The surface we are looking at is a loop, together with the strands and loop residues beside it, on an antibiotic biosynthesis monooxygenase from Desulfovibrionaceae. The binder covering it is an antibody Fv. Every structure and binding outcome here is computed rather than measured.

The target sequence is: MNHYKIRYIWGPQGRLSATAQEIVEAATLDEALACKSSWPVERSFHGDCAWAKNPGTSLYYVEAWEAVAC

Our starting antibody is: VH: EVKLVESGGGLVKPGGSLKLSCAASGFDFENFSMSWVRQSPEKRLEWVAEVEAVYGYKYYPDTVTGRFTISRDNAKNILYLEMSSLRSEDTAMYYCTRFSNTPDYAIGFDYWGQGTLVTVSA VL: DILLTQSPASLSASVGETVTITCRASENIDKSLAWYQQKQGKSPQLLVYNADKLAEGVPSRFSGSGSDTQFSLKINTLQPEDFGTYYCQHYSVNLVTFGGGTKLEIK

The predicted pose of the binder on its target:
């Protein structure tokens, strides 16, 4: 089991807002995000961050859960 | 009672430098993207810098890239704009602005300061 | 880069009239457009966001509409305090663009 920092993010790309991060325990980034939403998951290039992004947002707008490995 | 107060404007020669400040109060400054927008004597509005709250990215239009630097001090609630290689076309009223969002929609620049005047003249 | 073209550049109207100001985007910007009002000697104030949402405290005689490339700001039953300059504005990841402005003068 690993620890991940999770926060909710929203806003236009480049001008985002976020909640404070909370710590969750899970086996993987995908599992940590699954407790928050069923949205499709996108990973960073190195795999140390992931986002569950709402696919239903308008152009230029982001709504997502972010998970980062501790 | 959101309040934004700009300072540091003045008269400067072409090629000179100037540093603007914006004191912010009445909101959790660290949680908002902050911008500088200038207004020319002809009343055209031009965005000139942004520093993003969540990841700290900085953005500039081509007109000022390499000459202007935005920065913020979240401990003091101050936004800065360092301007160098100033030109006559940089003469403008410089406004500090806050960018705001709802969970569903971007709001935009919902609070503006009163502005600080920068005049670039020989 | 996205260009916003406002029209008209200026117009005169009487108190009580209804006016419409337009903003055209050079490419599809969905509903990512805001309107600002600037009164003489003051800083701009947000009127409309996301094309058709009124900012807090804005009278219902103001309305925004449009999407994609064509946007309008309508002011019903003009009041004396409505005269000034109106700007449209859009944002993307690394760009913010303002329209050239529309000056609304009392006739």
């Amino acid at each position: 089991m690993n620890h991940y920092k999770i926060r909710y993010i929203w806003g236009p790309q480049g001008r985002l807002s976020a909640t404070a991060q909370e710590i969750v325990e899970a086996a993987t980034l995908d599992e940590a995000l699954a407790c928050k939403s069923s949205w499709p998951v996108e990973r960073s290039f190195h795999g140390d961050c992931a986002w569950a992004k709402n696919p239903g947002t308008s152009l230029y707008y982001v709504e997502a859960w972010e998970a980062v490995a501790c | 009672e959101v309040k934004l107060v700009e300072s540091g404007g003045g008269l400067v020669k072409p090629g000179g430098s100037l540093k603007l400040s914006c004191a912010a109060s009445g909101f959790d400054f660290e949680n908002f993207s902050m911008s500088w927008v200038r207004q020319s004597p002809e009343k055209r509005l031009e965005w000139v810098a942004e520093v993003e709250a969540v990841y700290g990215y900085k953005y500039y239009p081509d007109t000022v890239t390499g000459r202007f630097t935005i920065s913020r001090d979240n401990a003091k609630n101050i936004l800065y704009l360092e301007m160098s290689s100033l030109r006559s076309e940089d003469t403008a009223m410089y406004y500090c602005t806050r960018f705001s969002n709802t969970p569903d929609y971007a709001i935009g620049f919902d609070y503006w300061g009163q502005g600080t005047l920068v005049t670039v003249s020989a | 880069d996205i260009l916003l073209t406002q029209s008209p550049a200026s117009l005169s109207a009487s108190v009580g009239e209804t006016v419409t100001i337009t903003c055209r985007a050079s490419e599809n910007i969905d509903k990512s457009l805001a309107w600002y009002q600037q009164k003489q000697g003051k800083s701009p104030q947000l009127l409309v966001y996301n094309a058709d949402k009124l900012a807090e405290g804005v009278p219902s005689r103001f309305s925004g509409s449009g999407s994609d490339t064509q946007f309008s700001l309508k002011i019903n039953t003009l009041q004396p305090e409505d005269f000034g300059t109106y700007y449209c504005q859009h944002y993307s990841v690394n760009l913010v663009t303002f329209g050239g402005g529309t000056k609304l003068e009392i006739k």

Numbering runs sequentially along each chain, and antibody positions are marked VH or VL. We compare each mutant with the parent sequence, meaning the best design so far.

We begin with F to I at VH position 99 and Y to W at VH position 105. With these, the binder is predicted to bind less tightly, so we keep neither. In the parent, VH F99 rests against target P12 and R15, while the backbone of VH Y105 hydrogen-bonds to target Y61. The mutant cannot be placed reliably. Losing the flat phenylalanine ring may cost packing, but either mutation could be responsible.

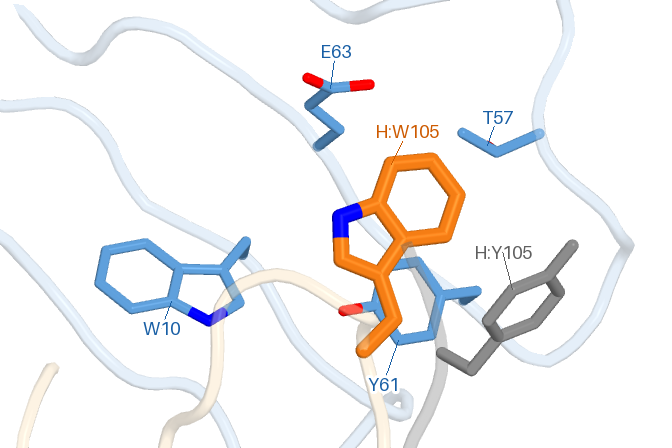
Y to W at VH position 105, with the old side chain gray, the new one orange, and target W10, T57, Y61 and E63 blue. Each close-up shows one of several predicted models, with close polar atoms joined by dashes; some don't hold up in repeat predictions, and the text doesn't count them.

Carrying Y to K at VH position 105, the binder forms a predicted interaction that matches the parent's, and the parent stays. The backbone bond to target Y61 survives, and contacts appear elsewhere with target R7, I9 and L16. A main-chain bond needs no aromatic ring, which may explain the tolerance.

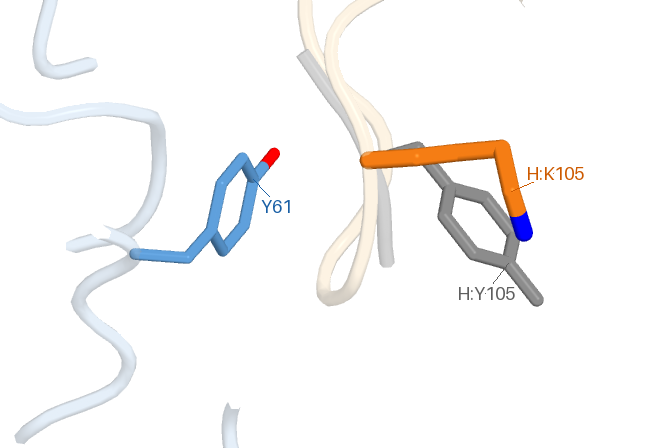
Y to K at VH position 105, beside target Y61.

With P to K at VH position 103 and D to K at VH position 104 in place, computed binding is about the same, so neither is kept. Both old residues only graze the target. VH K103 now reaches target Y8, VH K104 remains peripheral, and VH Y105 loses its bond to target Y61. Gain and loss may cancel.

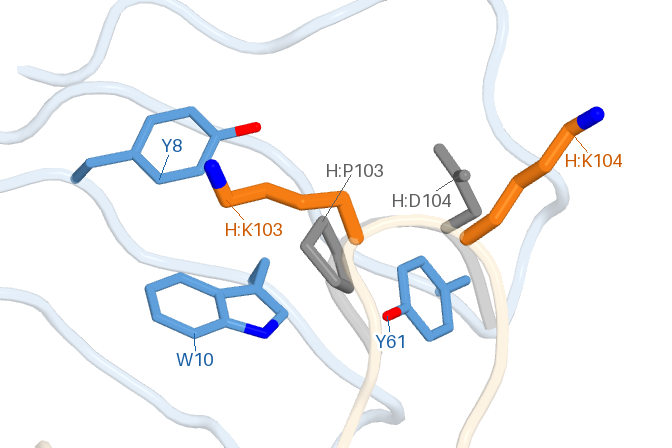
P to K at VH position 103 and D to K at 104, near target Y8, W10 and Y61.

Now consider V to T at VL position 93, which neither helps nor hurts predicted binding. The valine, which we retain, lies against target Q13. Threonine is similar in size and branching and might do likewise, though its modelled placement is uncertain.

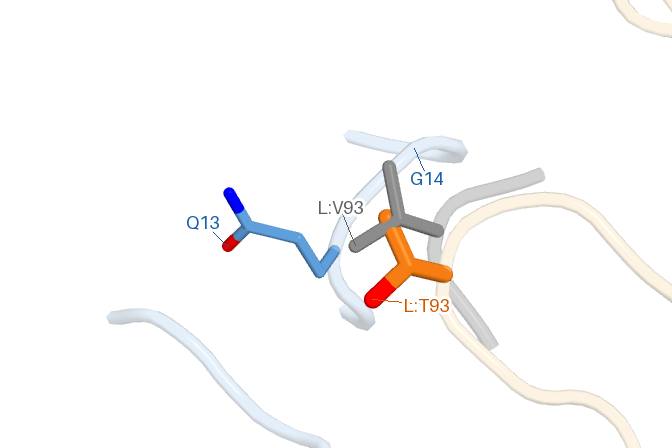
V to T at VL position 93, with target Q13 and G14.

With F to S at VH position 99 and D to E at VL position 30, the binder is expected to hold less tightly, and the parent stands. VL D30 has no consistent target contact, whereas serine removes the ring lying against target P12 and R15. Both mutants that replace VH F99 fare worse, suggesting the ring matters, but neither isolates it or gives a dependable structure.

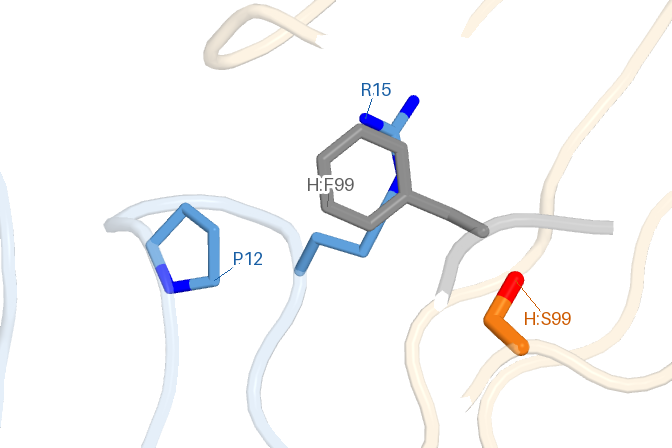
F to S at VH position 99, with target P12 and R15.

Carrying V to A at VH position 54, the binder forms a stronger predicted interaction. Valine sits against target L16, S17 and A18. Alanine still touches L16, and its backbone now hydrogen-bonds to target R7 and the L16 backbone. VH N31 and S33 also gain bonds to the target backbone, at A18 and L16 respectively.

There is a price: VH T102 loses its bonds to target W10 and Y61, and VH F99 its packing against target P12. Still, the smaller side chain seems to let the main chains approach and pair. This becomes the parent sequence.

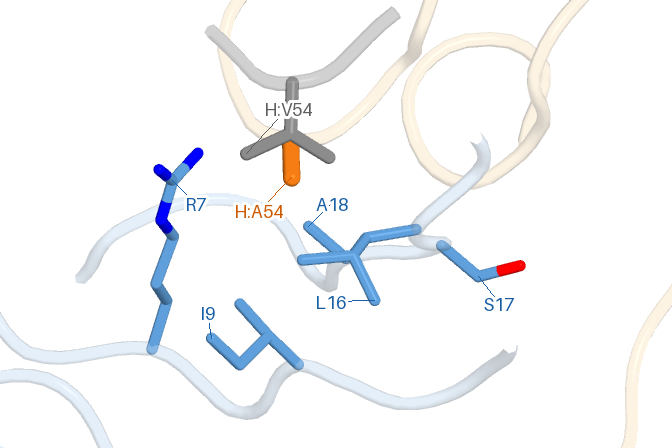
V to A at VH position 54, with target R7, I9, L16, S17 and A18.

With Y to F at VH position 55 and A to P at VH position 106 in place, modelled binding is weaker, and we drop both. VH Y55 hydrogen-bonds to target W51 and E66, and phenylalanine lacks its hydroxyl. VH A106 only brushes target P12 and Y61, but proline constrains a loop and removes a backbone hydrogen-bond donor. Without a trustworthy structure or separate mutants, both explanations remain open.

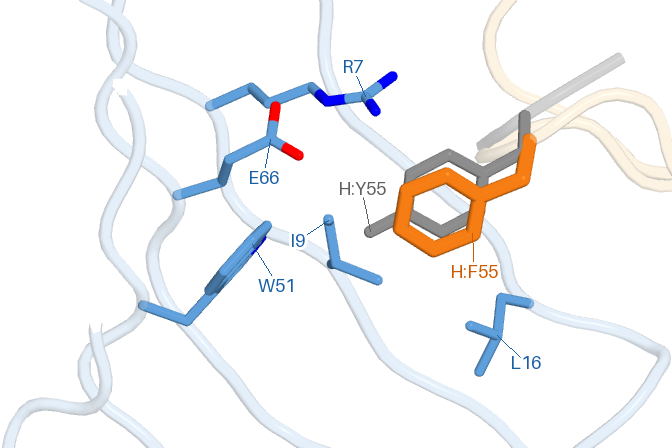
Y to F at VH position 55, with target L16, W51 and E66.

Next comes N to T at VH position 31, which leaves predicted binding about where it was. The backbone pairing with target A18 persists. Threonine trades packing against target A18 and T19 for W10 and adds a bond to the A18 backbone, while VH A106 gains one to target Y61. These contacts bring no clear advantage, so the parent is unchanged.

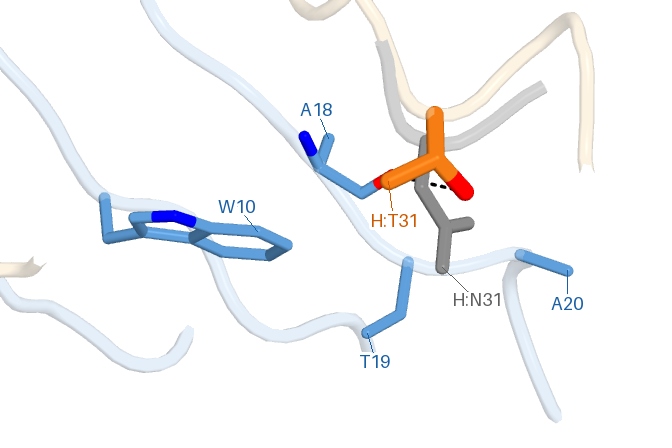
N to T at VH position 31, with target W10, A18, T19 and A20.

With N to R at VH position 101, the binder is predicted to bind far less tightly. The asparagine nestles against target G11 and P12 and hydrogen-bonds to target W10, S17 and the R15 backbone. We get no reliable arrangement for arginine, which is probably too long for this compact polar network. Asparagine stays.

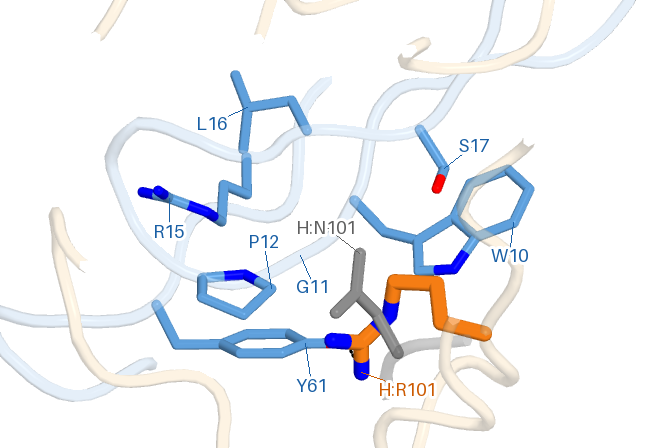
N to R at VH position 101, among target W10, G11, P12, R15 and S17.

Carrying S to K at VH position 33, the binder forms a much weaker computed interaction, so we keep serine. This small residue hydrogen-bonds to the backbone of target L16. The mutant's geometry is uncertain, but a long, positive lysine plausibly crowds the loop and may be repelled by target R15.

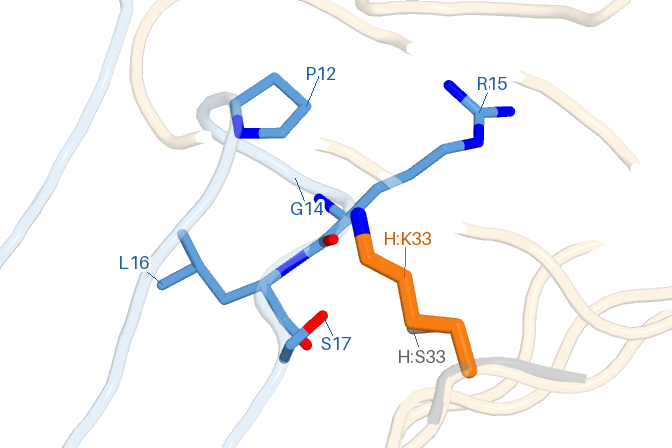
S to K at VH position 33, laid onto the parent's pose, with target P12, G14, R15, L16 and S17.

With N to T at VH position 31 and D to W at VH position 104 in place, predicted binding is far stronger, and both go forward. Threonine again meets target W10 and bonds to the A18 backbone. Elsewhere, VH F99 regains target P12, VH N101 adds a bond to target W10, and VH A106 bonds to target Y61.

Since threonine alone makes little difference in this same parent, the tryptophan appears decisive, perhaps in cooperation with it. Yet it only skims target Y61 and E63, much as aspartate skims Y61, so its own contacts do not explain the gain. It may instead shape the antibody loop.

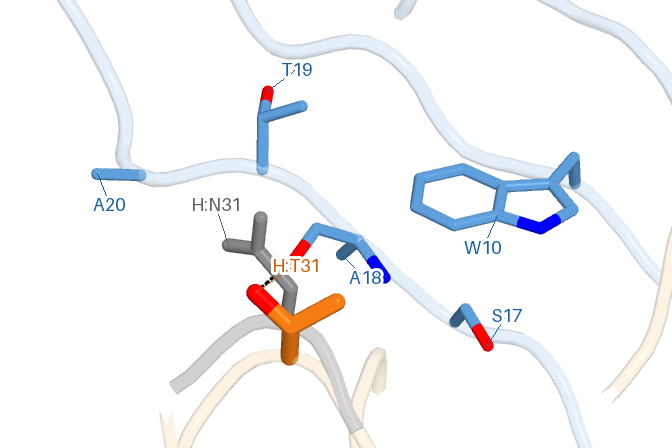
N to T at VH position 31, with target W10, S17, A18, T19 and A20.

We turn to E to V at VH position 52 with T to Q at VH position 102, which together hurt predicted binding badly and are discarded. VH E52 lies along target G14, R15 and L16 and bonds to the L16 backbone, while VH T102 makes only glancing contact. Valine's side chain offers neither a hydrogen bond nor a negative charge near R15. That is a plausible cause, but we lack a firm structure and cannot clear the glutamine.

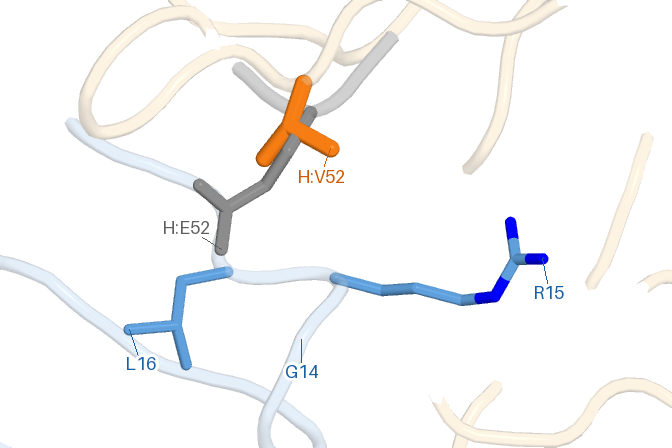
E to V at VH position 52, with target G14, R15 and L16.

With T to W at VH position 102 and S to L at VL position 92, the binder is expected to bind much less tightly, so the parent remains. The threonine sits lightly beside target W10, G11 and Y61, and the serine's backbone bonds to target R15. Both replacements add bulk and could crowd the interface, although no convincing arrangement emerges to test that idea.

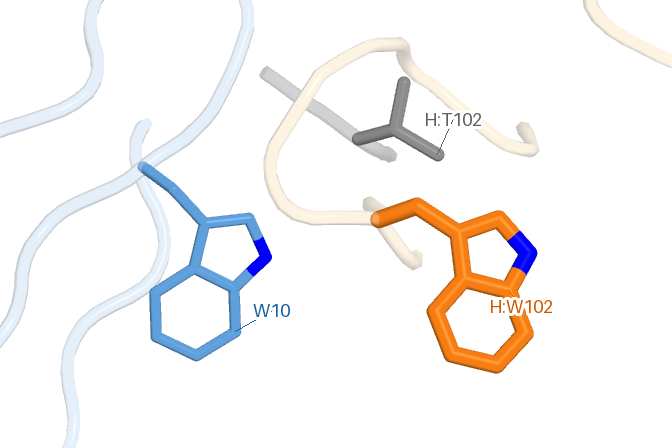
T to W at VH position 102, beside target W10.

Carrying Y to E at VL position 91, the binder forms a stronger modelled interaction and becomes the parent sequence. In the outgoing parent, tyrosine hardly reaches target R15, whereas glutamate settles against it. No salt bridge is seen here, but attraction between opposite charges is a reasonable explanation.

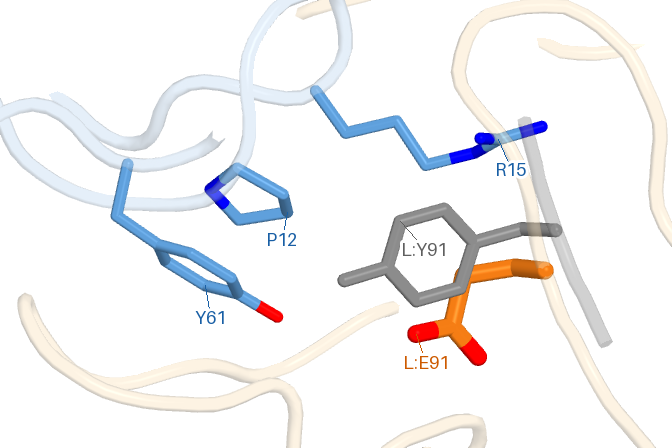
Y to E at VL position 91, with target P12, R15 and Y61.

With E to Y at VH position 30 and V to P at VL position 96 in place, computed binding is stronger, and we keep both. Where glutamate only grazes target A18 and A20, tyrosine lays its broad side chain against target T19 and A20. Proline, like valine, scarcely meets target R15.

Around that arginine, however, VL E91 now forms a salt bridge, while VH E50 loses its packing and VL S92 and V93 lose their backbone bonds. VH T31 also gains a backbone bond to target S17. Either mutation, or both, could supply the benefit.

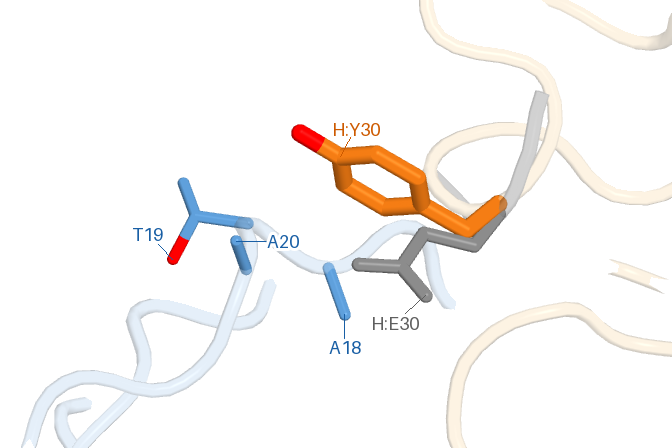
E to Y at VH position 30, with target A18, T19 and A20.

That gives us the best design overall, predicted to bind far more strongly than the start. It carries VH Y30, T31, A54 and W104, with VL E91 and P96.

Its sequence is: VH: EVKLVESGGGLVKPGGSLKLSCAASGFDFYTFSMSWVRQSPEKRLEWVAEVEAAYGYKYYPDTVTGRFTISRDNAKNILYLEMSSLRSEDTAMYYCTRFSNTPWYAIGFDYWGQGTLVTVSA VL: DILLTQSPASLSASVGETVTITCRASENIDKSLAWYQQKQGKSPQLLVYNADKLAEGVPSRFSGSGSDTQFSLKINTLQPEDFGTYYCQHESVNLPTFGGGTKLEIK

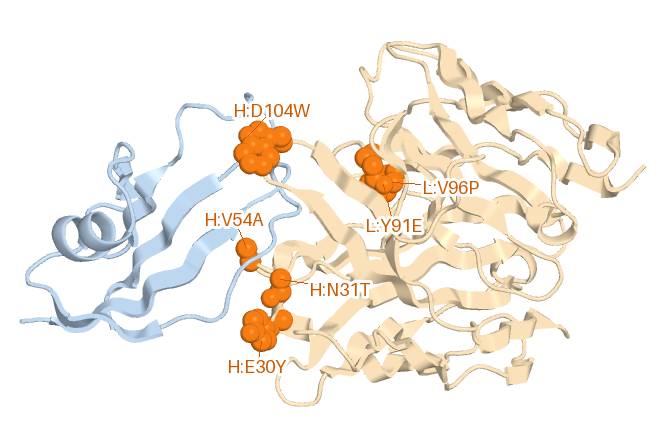
The final complex, with the target pale blue, the binder pale orange, and side chains that differ from the start as orange spheres.

So what does this target want? The predictions favor a close approach to its loop backbone from R15 to A18, with a small alanine at VH 54 and short polar residues at VH 31, 33 and 101. They favor acidic residues around target R15, at VH 50, VH 52 and VL 91. Aromatic residues supply packing at VH 30, 55 and 99, with VH Y55 also bonding to target W51 and E66. Tryptophan at VH 104 is favored alongside VH T31, despite little direct contact.

Above all, the predictions argue against long, positive side chains at VH 33 and 101. More tentatively, because these mutations come in pairs, they discourage adding bulk at VH 102 or VL 92, placing proline at VH 106, and removing the acid at VH 52, the hydroxyl at VH 55 or the ring at VH 99.